# Mutating an antibody Fv against a Botrimarina DUF4469 protein

The starting design was an antibody Fv modelled against strands and neighboring loops of a DUF4469 domain-containing protein from Botrimarina. All structures and effects on binding described here were computed, not measured.

Target sequence, possibly one domain of the protein: MNLSTEAYGAVFAGGSVVLFARVAYSDESLVAPGDLSTAVYSVEEIDPCGVVDPVPVTGHTNVAVSPASLLSVGLETGSPWDVDEEGFNFRHEIDITAAPAFATAGKSYRIRFVLTPTAGQPIVVRFLIEAL

Starting design: VH: DVQLQESGPSLVKPSQTLSLTCSVTGDSITNDSWSWIRKFPGNRLEYMGFVDAVGLTTYNPSLKSRISITRDTSKNQYYLDLNSVTTEDTATYYCANLAGVYWGQGTLVTVSA VL: DIVLTQSPATLSVTPGNSVSLSCRASQSVSDLLHWYQQKSHESPRLLIKYATTLESGIPSRFSGSGSGTDFTLSINSVETEDFGMYFCQQLASSPYTFGGGTKLEIK

Computed backbone of the complex, before any changes:
Amino acid sequence: MNLSTEAYGAVFAGGSVVLFARVAYSDESLVAPGDLSTAVYSVEEIDPCGVVDPVPVTGHTNVAVSPASLLSVGLETGSPWDVDEEGFNFRHEIDITAAPAFATAGKSYRIRFVLTPTAGQPIVVRFLIEAL
Amino acid sequence: DVQLQESGPSLVKPSQTLSLTCSVTGDSITNDSWSWIRKFPGNRLEYMGFVDAVGLTTYNPSLKSRISITRDTSKNQYYLDLNSVTTEDTATYYCANLAGVYWGQGTLVTVSA
Amino acid sequence: DIVLTQSPATLSVTPGNSVSLSCRASQSVSDLLHWYQQKSHESPRLLIKYATTLESGIPSRFSGSGSGTDFTLSINSVETEDFGMYFCQQLASSPYTFGGGTKLEIK
Repeated sequence: MNLSTEAYGAVFAGGSVVLFARVAYSDESLVAPGDLSTAVYSVEEIDPCGVVDPVPVTGHTNVAVSPASLLSVGLETGSPWDVDEEGFNFRHEIDITAAPAFATAGKSYRIRFVLTPTAGQPIVVRFLIEAL
Repeated sequence: DVQLQESGPSLVKPSQTLSLTCSVTGDSITNDSWSWIRKFPGNRLEYMGFVDAVGLTTYNPSLKSRISITRDTSKNQYYLDLNSVTTEDTATYYCANLAGVYWGQGTLVTVSA
Repeated sequence: DIVLTQSPATLSVTPGNSVSLSCRASQSVSDLLHWYQQKSHESPRLLIKYATTLESGIPSRFSGSGSGTDFTLSINSVETEDFGMYFCQQLASSPYTFGGGTKLEIK
């Protein structure tokens, strides 16, 4: 794995999404929750054509997430993960109870997680979400 | 071994801009998220804001119109600018990583005419 | 802003006895709660991260418990080097506020 990945999905406007990924180091060992000192995510509304600058989504900028709630020690399999039979170790549901994350139908949103290990380079996990 | 060191003036006049530097050694600032925190007389700590590893900033809303946090990756430093200070901004200012593992020694800044 | 209320404000203890320090949040912070020690003229020192995880290099007499709104820092068999201020910090919602602190002093 490189230090940055991107996945794609869609959500009905005003709803939320559960994000799944497999996050590993370049030697293919899994990133474990105990490896991280912090994890934060941010959501921006983006223009897929690149004409308009990204717009931060209020309430969803540098939101802290506990590493233990974000990552599992090993891989998990099953629905809705259908990328492969190996599974995922990253799972997060964006909490929209205080503020919407994907409010506008027809807009594209980028979610960026910045995972900071206790040692070494940060790991960036990105999701591109289309609101329907 | 990561070390943080604050530097800047110890005395600033009201209405001026308080500018501080945090010098980081032992790691690249692109490997972590970096905060400014201040301690007022009376032992009250206030979280001022941080810049994450990719350069995105988050500020305390109470300071949003006055605060700027920037970094210079070539110098391995990050900075605090606090505009339009008053005597209420007198505090010890700390730099720290977001995780709270590494802290500078703190620098007392007094705002006085 | 999430308010963290620490109690008691001052706690006097004889070395060798055990103590517990309280931090209560105005709303749930899940496990996103850290504990720090700060002695006179020193910078804060991280003791416990994510409510319960002991930071590397911190003596095992320190422990943390709780989740949601009620958190406890426990010190088993207090040593003379443990006297000073203790702060909690939440990372659930920016700004990442601190509690008002508990002063641990010799009885």

Numbering runs sequentially along each chain, without an antibody numbering scheme.

In the starting model, VH F50, D52, L56 and T58, all in CDR-H2, gathered around target N62, as did VL Y96. VH A53 and V54 rested on target P122 and V114, CDR-H1 reached target T116 and Q121, and CDR-H3 lay over target S37 and T38. VL D31, L32 and Y50 covered the target stretch from V65 to P67.

## Round 1: VH T30R/VL L32H

VH T30, in CDR-H1, only grazed target P122, while VL L32, in CDR-L1, lay against target V65 and S66. The pair of mutations was predicted to bind far worse, and the starting design remained the running best.

The variant could not be placed reliably on the target. A polar histidine may have been a poor partner for the hydrophobic target V65, but the new arginine could also have been responsible.

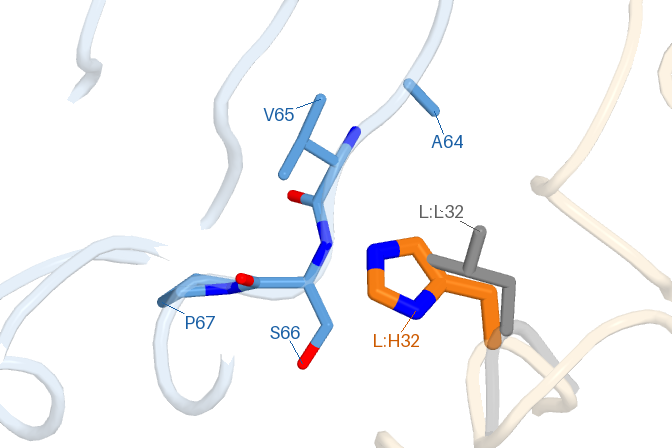
VL L32H, overlaid on the earlier pose near target A64, V65, S66 and P67, with the old side chain in gray, the new one in orange and target residues in blue. Only one of the repeated predictions is pictured each time, with dashes for its possible hydrogen bonds; the text follows the consensus of the predictions, so the two can differ.

## Round 2: VH V54F/L98F

VH V54 touched target V114, and VH L98, in CDR-H3, touched target T38. Phenylalanine at both positions was favored by the calculation, and this variant became the running best.

VH F54 spread across target V114, P122 and V124, while VH F98 covered target T38 and V40. VH D52 gained a salt bridge to target R112, although VH A53 left target P122 and VH L56 lost its backbone hydrogen bond to target N62. The broad rings probably buried more of the valines on the target's strands, but neither mutation could be credited alone.

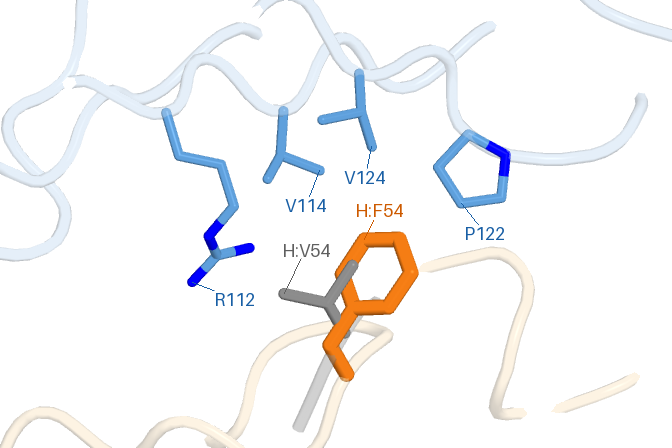
VH V54F with target R112, V114, P122 and V124.

## Round 3: VH D32Q/VL Y50E

VH D32, in CDR-H1, brushed target T116. VL Y50, in CDR-L2, hydrogen-bonded to the backbone of target S37 and leaned on target S66 and P67. Together the mutations were predicted to be severely damaging, and both were dropped.

No dependable binding arrangement emerged. Glutamate lacks both tyrosine's flat ring and its hydrogen-bond-donating hydroxyl, a plausible cost that could not be separated from the effect of VH D32Q.

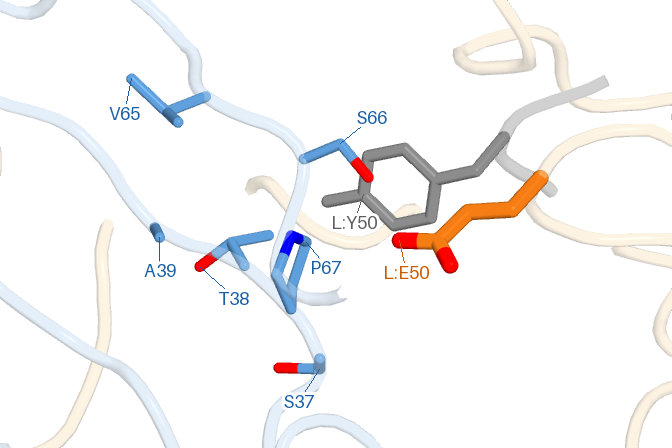
VL Y50E with target S37, T38, A39, V65, S66 and P67.

## Round 4: VH L56H

In the running best, VH L56 of CDR-H2 made only glancing contact with target S42, T61, N62 and R112. The histidine variant underperformed in silico and was set aside.

VH H56 kept just a faint contact with target R112, and VH N31 came away from target G120. A flat, polar ring may have fitted this spot less well than leucine's hydrocarbon branches.

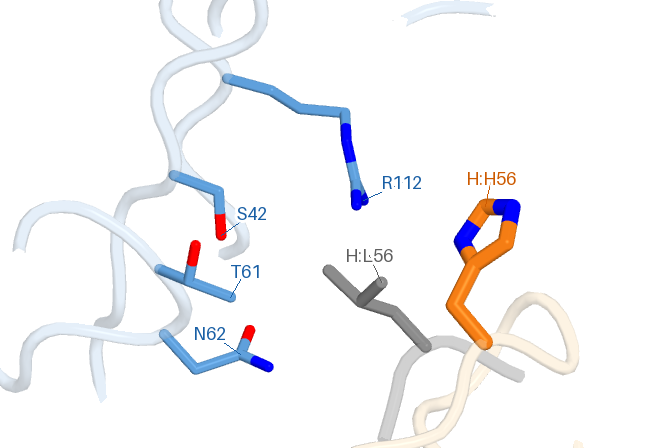
VH L56H with target S42, T61, N62 and R112.

## Round 5: VH F50I

VH F50, in CDR-H2, pressed against target N62. With isoleucine there, the design was predicted to bind better, and the mutation joined VH V54F/L98F in the running best.

VH I50 still met target N62, but its neighbors changed. VH L56 regained its backbone hydrogen bond to target N62 and reached target P56, VH F54 traded target P122 for R112, and VH N31 lost target G120. The smaller side chain may have let the loop settle more closely around target N62, an example of how a mutation can act through other residues.

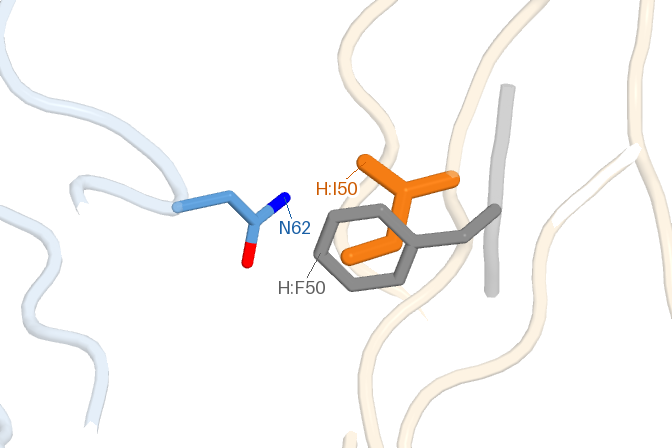
VH F50I beside target N62.

## Round 6: VH L56T

VH L56 now rested on target P56 and T61, with its backbone hydrogen-bonded to target N62. Threonine was strongly disfavored by the calculation, so leucine stayed.

VH T56 merely skimmed target T61, N62 and R112. VH T58 lost a hydrogen bond to target T61, and VL L32 lost contact with target V65. Taken with the histidine result, this suggested that leucine's nonpolar reach helped seat the surrounding interface.

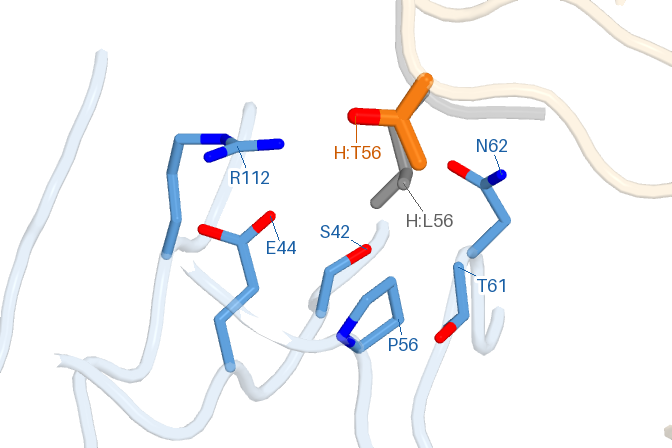
VH L56T with target S42, E44, P56, T61, N62 and R112.

## Round 7: VH A53V

VH A53, in CDR-H2, had no consistent target contact at this stage. Valine was predicted to be tolerated without any clear gain, and the running best kept alanine.

VH V53 reached target V114, but the salt bridge from VH D52 to target R112 disappeared, as did the hydrogen bond from VH T58 to target T61. The added hydrophobic contact may have roughly offset the polar losses.

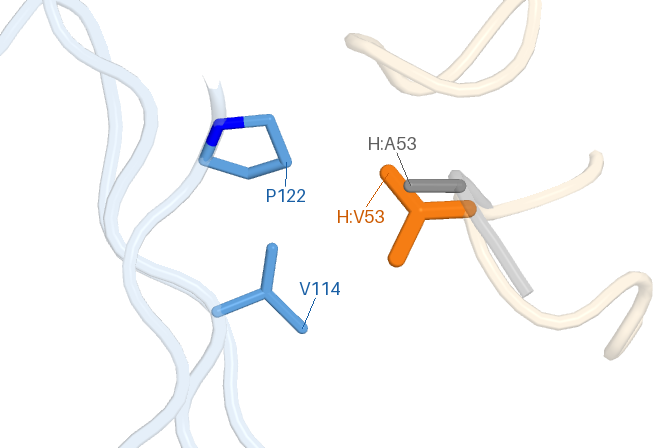
VH A53V with target V114 and P122.

## Round 8: VH D32I

VH D32 of CDR-H1 was still in only marginal contact with target T116. The isoleucine variant underperformed by a wide margin in silico and was discarded.

VH I32 sat more fully against target T116, yet VH N31 lost target Q121, VH L56 lost target P56, and VH T58 lost its hydrogen bond to target T61. Aspartate may have supported the arrangement of the loops in a way that a branched hydrophobic residue could not.

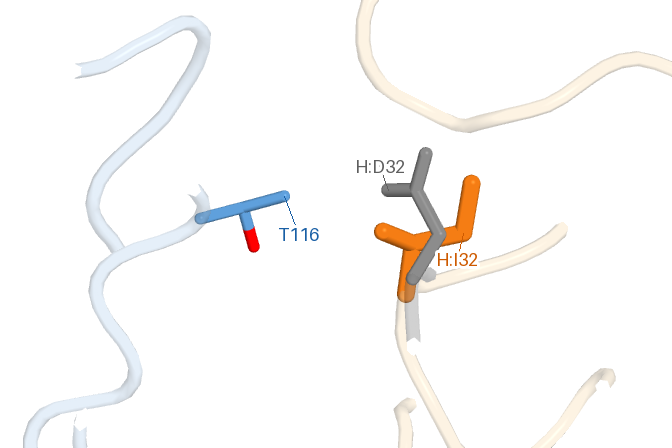
VH D32I beside target T116.

## Round 9: VH F54Y/L56R

Within CDR-H2, VH F54 covered target R112, V114 and V124, while VH L56 touched target P56 and T61 and hydrogen-bonded through its backbone to target N62. The double mutant was predicted to bind much worse, leaving the running best unchanged.

Its position on the target was too uncertain to assign contacts. Arginine may have been repelled by target R112, and tyrosine's hydroxyl may have been costly to bury near valines, but neither effect was isolated.

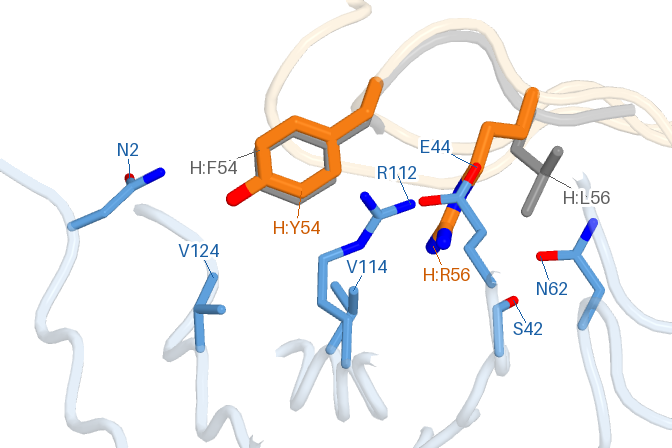
VH F54Y/L56R, overlaid on the earlier pose, with target residues including N62, R112, V114 and V124.

## Round 10: VH D52R

VH D52, in CDR-H2, formed the salt bridge with target R112. The calculation heavily disfavored arginine here, and aspartate was retained.

No trustworthy model of the complex resulted. The likely problem was the loss of a compact acidic group, compounded by a long, positive side chain facing another arginine.

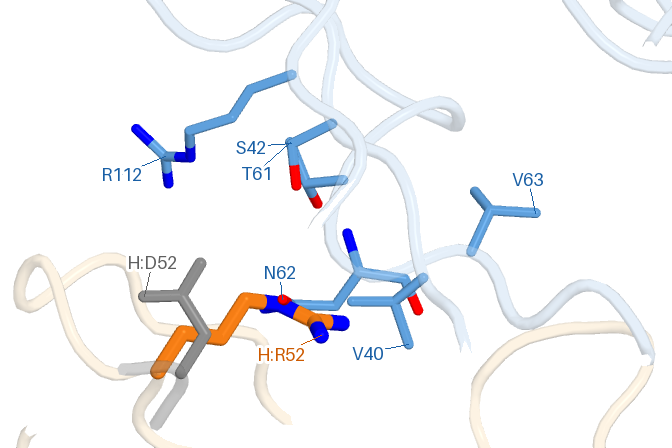
VH D52R, overlaid on the earlier pose, with target V40, S42, T61, N62, V63 and R112.

## Round 11: VL P95T

VL P95, in CDR-L3, made no lasting contact with the target. Threonine was predicted to be advantageous and was carried forward in the new running best.

VL T95 had no persistent target contact either, so contacts did not explain the gain. Proline restricts the backbone, and replacing it conceivably eased the placement of neighboring VL Y96, which hydrogen-bonded to the backbone of target N62.

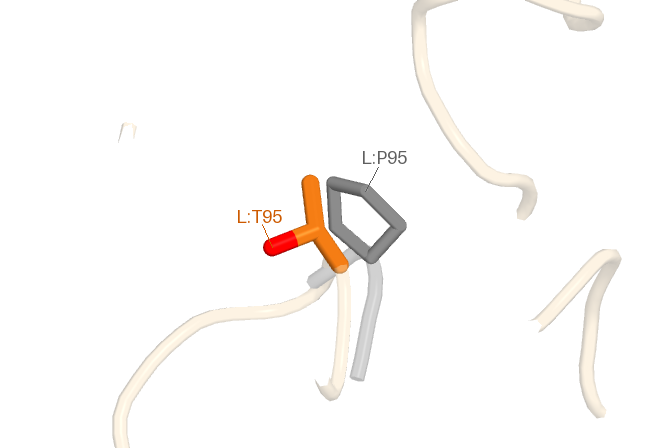
VL P95T, with no target residue near enough to be drawn.

## Round 12: VH D52T

VH D52 remained paired with target R112 in the running best. Threonine at this CDR-H2 position was predicted to be highly damaging and was not adopted.

The variant found no convincing placement. Since a small neutral residue had now fared badly too, arginine's bulk and positive charge were unlikely to be the whole explanation. Aspartate itself seemed to matter, perhaps also for loop shape, because round 7 had lost the salt bridge without a net penalty.

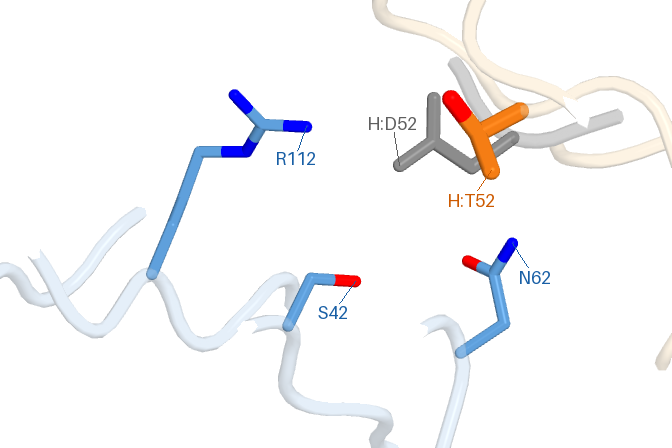
VH D52T, overlaid on the earlier pose, with target S42, N62 and R112.

## Round 13: VL L91H

VL L91, in CDR-L3, sat against target A64. The histidine variant was predicted to bind about as well as the running best, which kept its leucine.

VL H91 only brushed target A64. Loosening that contact made little difference, which suggested that it contributed little.

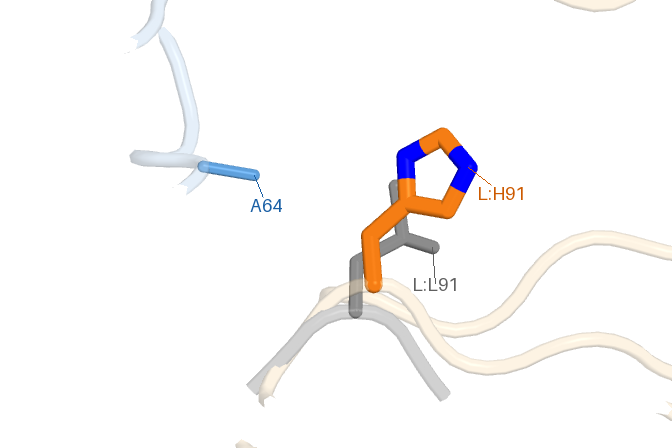
VL L91H beside target A64.

## Round 14: VH F54W

VH F54 of CDR-H2 lay across target R112, V114 and V124. Tryptophan was disfavored by the calculation, so phenylalanine remained.

VH W54 touched the same target residues, while VH N31 lost target Q121. The larger ring system found no new partner and may have nudged CDR-H1 away from the surface.

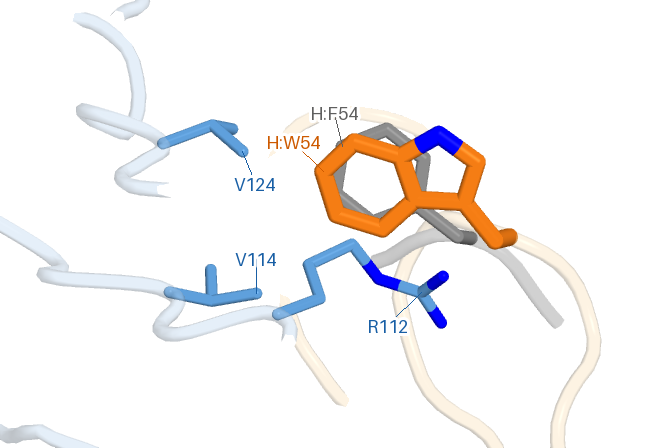
VH F54W with target R112, V114 and V124.

## Round 15: VL L91W

VL L91, still resting on target A64, was changed to tryptophan. The mutation was neutral in silico, and the running best stood.

VL W91 touched target T38 as well as A64, and VH T58 gained packing against target N62. These extra contacts brought no evident benefit. As with histidine, this CDR-L3 position appeared accommodating but not very influential.

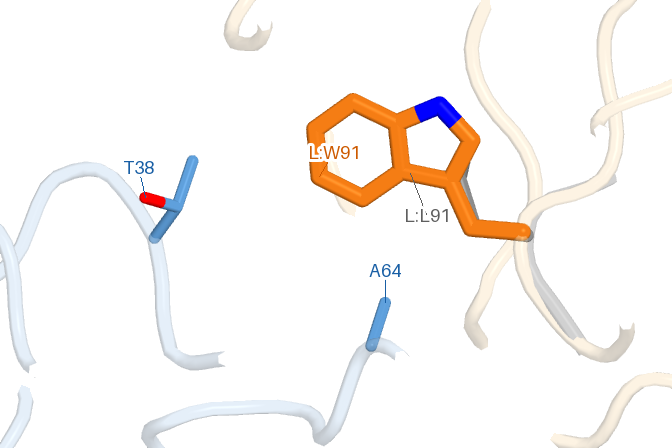
VL L91W with target T38 and A64.

## The final design: VH F50I/V54F/L98F with VL P95T

The best design overall combined the mutations from rounds 2, 5 and 11. It was predicted to bind far better than the starting design, and its interface was modelled with confidence.

Final design: VH: DVQLQESGPSLVKPSQTLSLTCSVTGDSITNDSWSWIRKFPGNRLEYMGIVDAFGLTTYNPSLKSRISITRDTSKNQYYLDLNSVTTEDTATYYCANFAGVYWGQGTLVTVSA VL: DIVLTQSPATLSVTPGNSVSLSCRASQSVSDLLHWYQQKSHESPRLLIKYATTLESGIPSRFSGSGSGTDFTLSINSVETEDFGMYFCQQLASSTYTFGGGTKLEIK

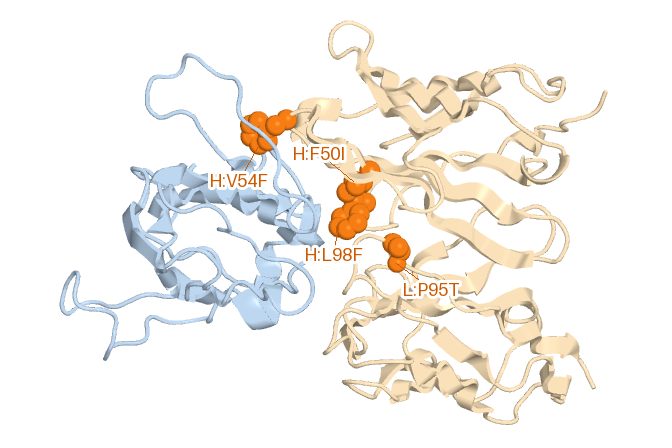
The whole final complex, with the target in pale blue, the binder in pale orange and the side chains that differ from the start as orange spheres.

## What this target wants from a binder

The predictions favored an interface built around CDR-H2: isoleucine at VH 50 against target N62, aspartate at VH 52 opposite target R112, phenylalanine at VH 54 over target R112, V114 and V124, and leucine at VH 56 against target P56 and T61. VH F98 covered target T38, V40 and A64, though it was introduced only together with VH F54. Away from direct contact, threonine was preferred to proline at VL 95.

Polar side chains completed the modelled interface. VH T58 hydrogen-bonded to target T61 and N62, VL Y96 to the backbone of target N62, and VL D31 to target S66, although none of these was varied. VL L32 and Y50 lined the target stretch from A64 to P67 and looked worth keeping, but the evidence came only from paired mutations.

The predictions argued against replacing the aspartates at VH 32 and 52, putting polar or charged residues at VH 56, and enlarging VH 54 to tryptophan. Extra bulk at VH 53 or VL 91 was tolerated but unrewarded. Overall, they favored hydrophobic side chains sized to fit the surface, with the polar network around target T61, N62 and R112 preserved.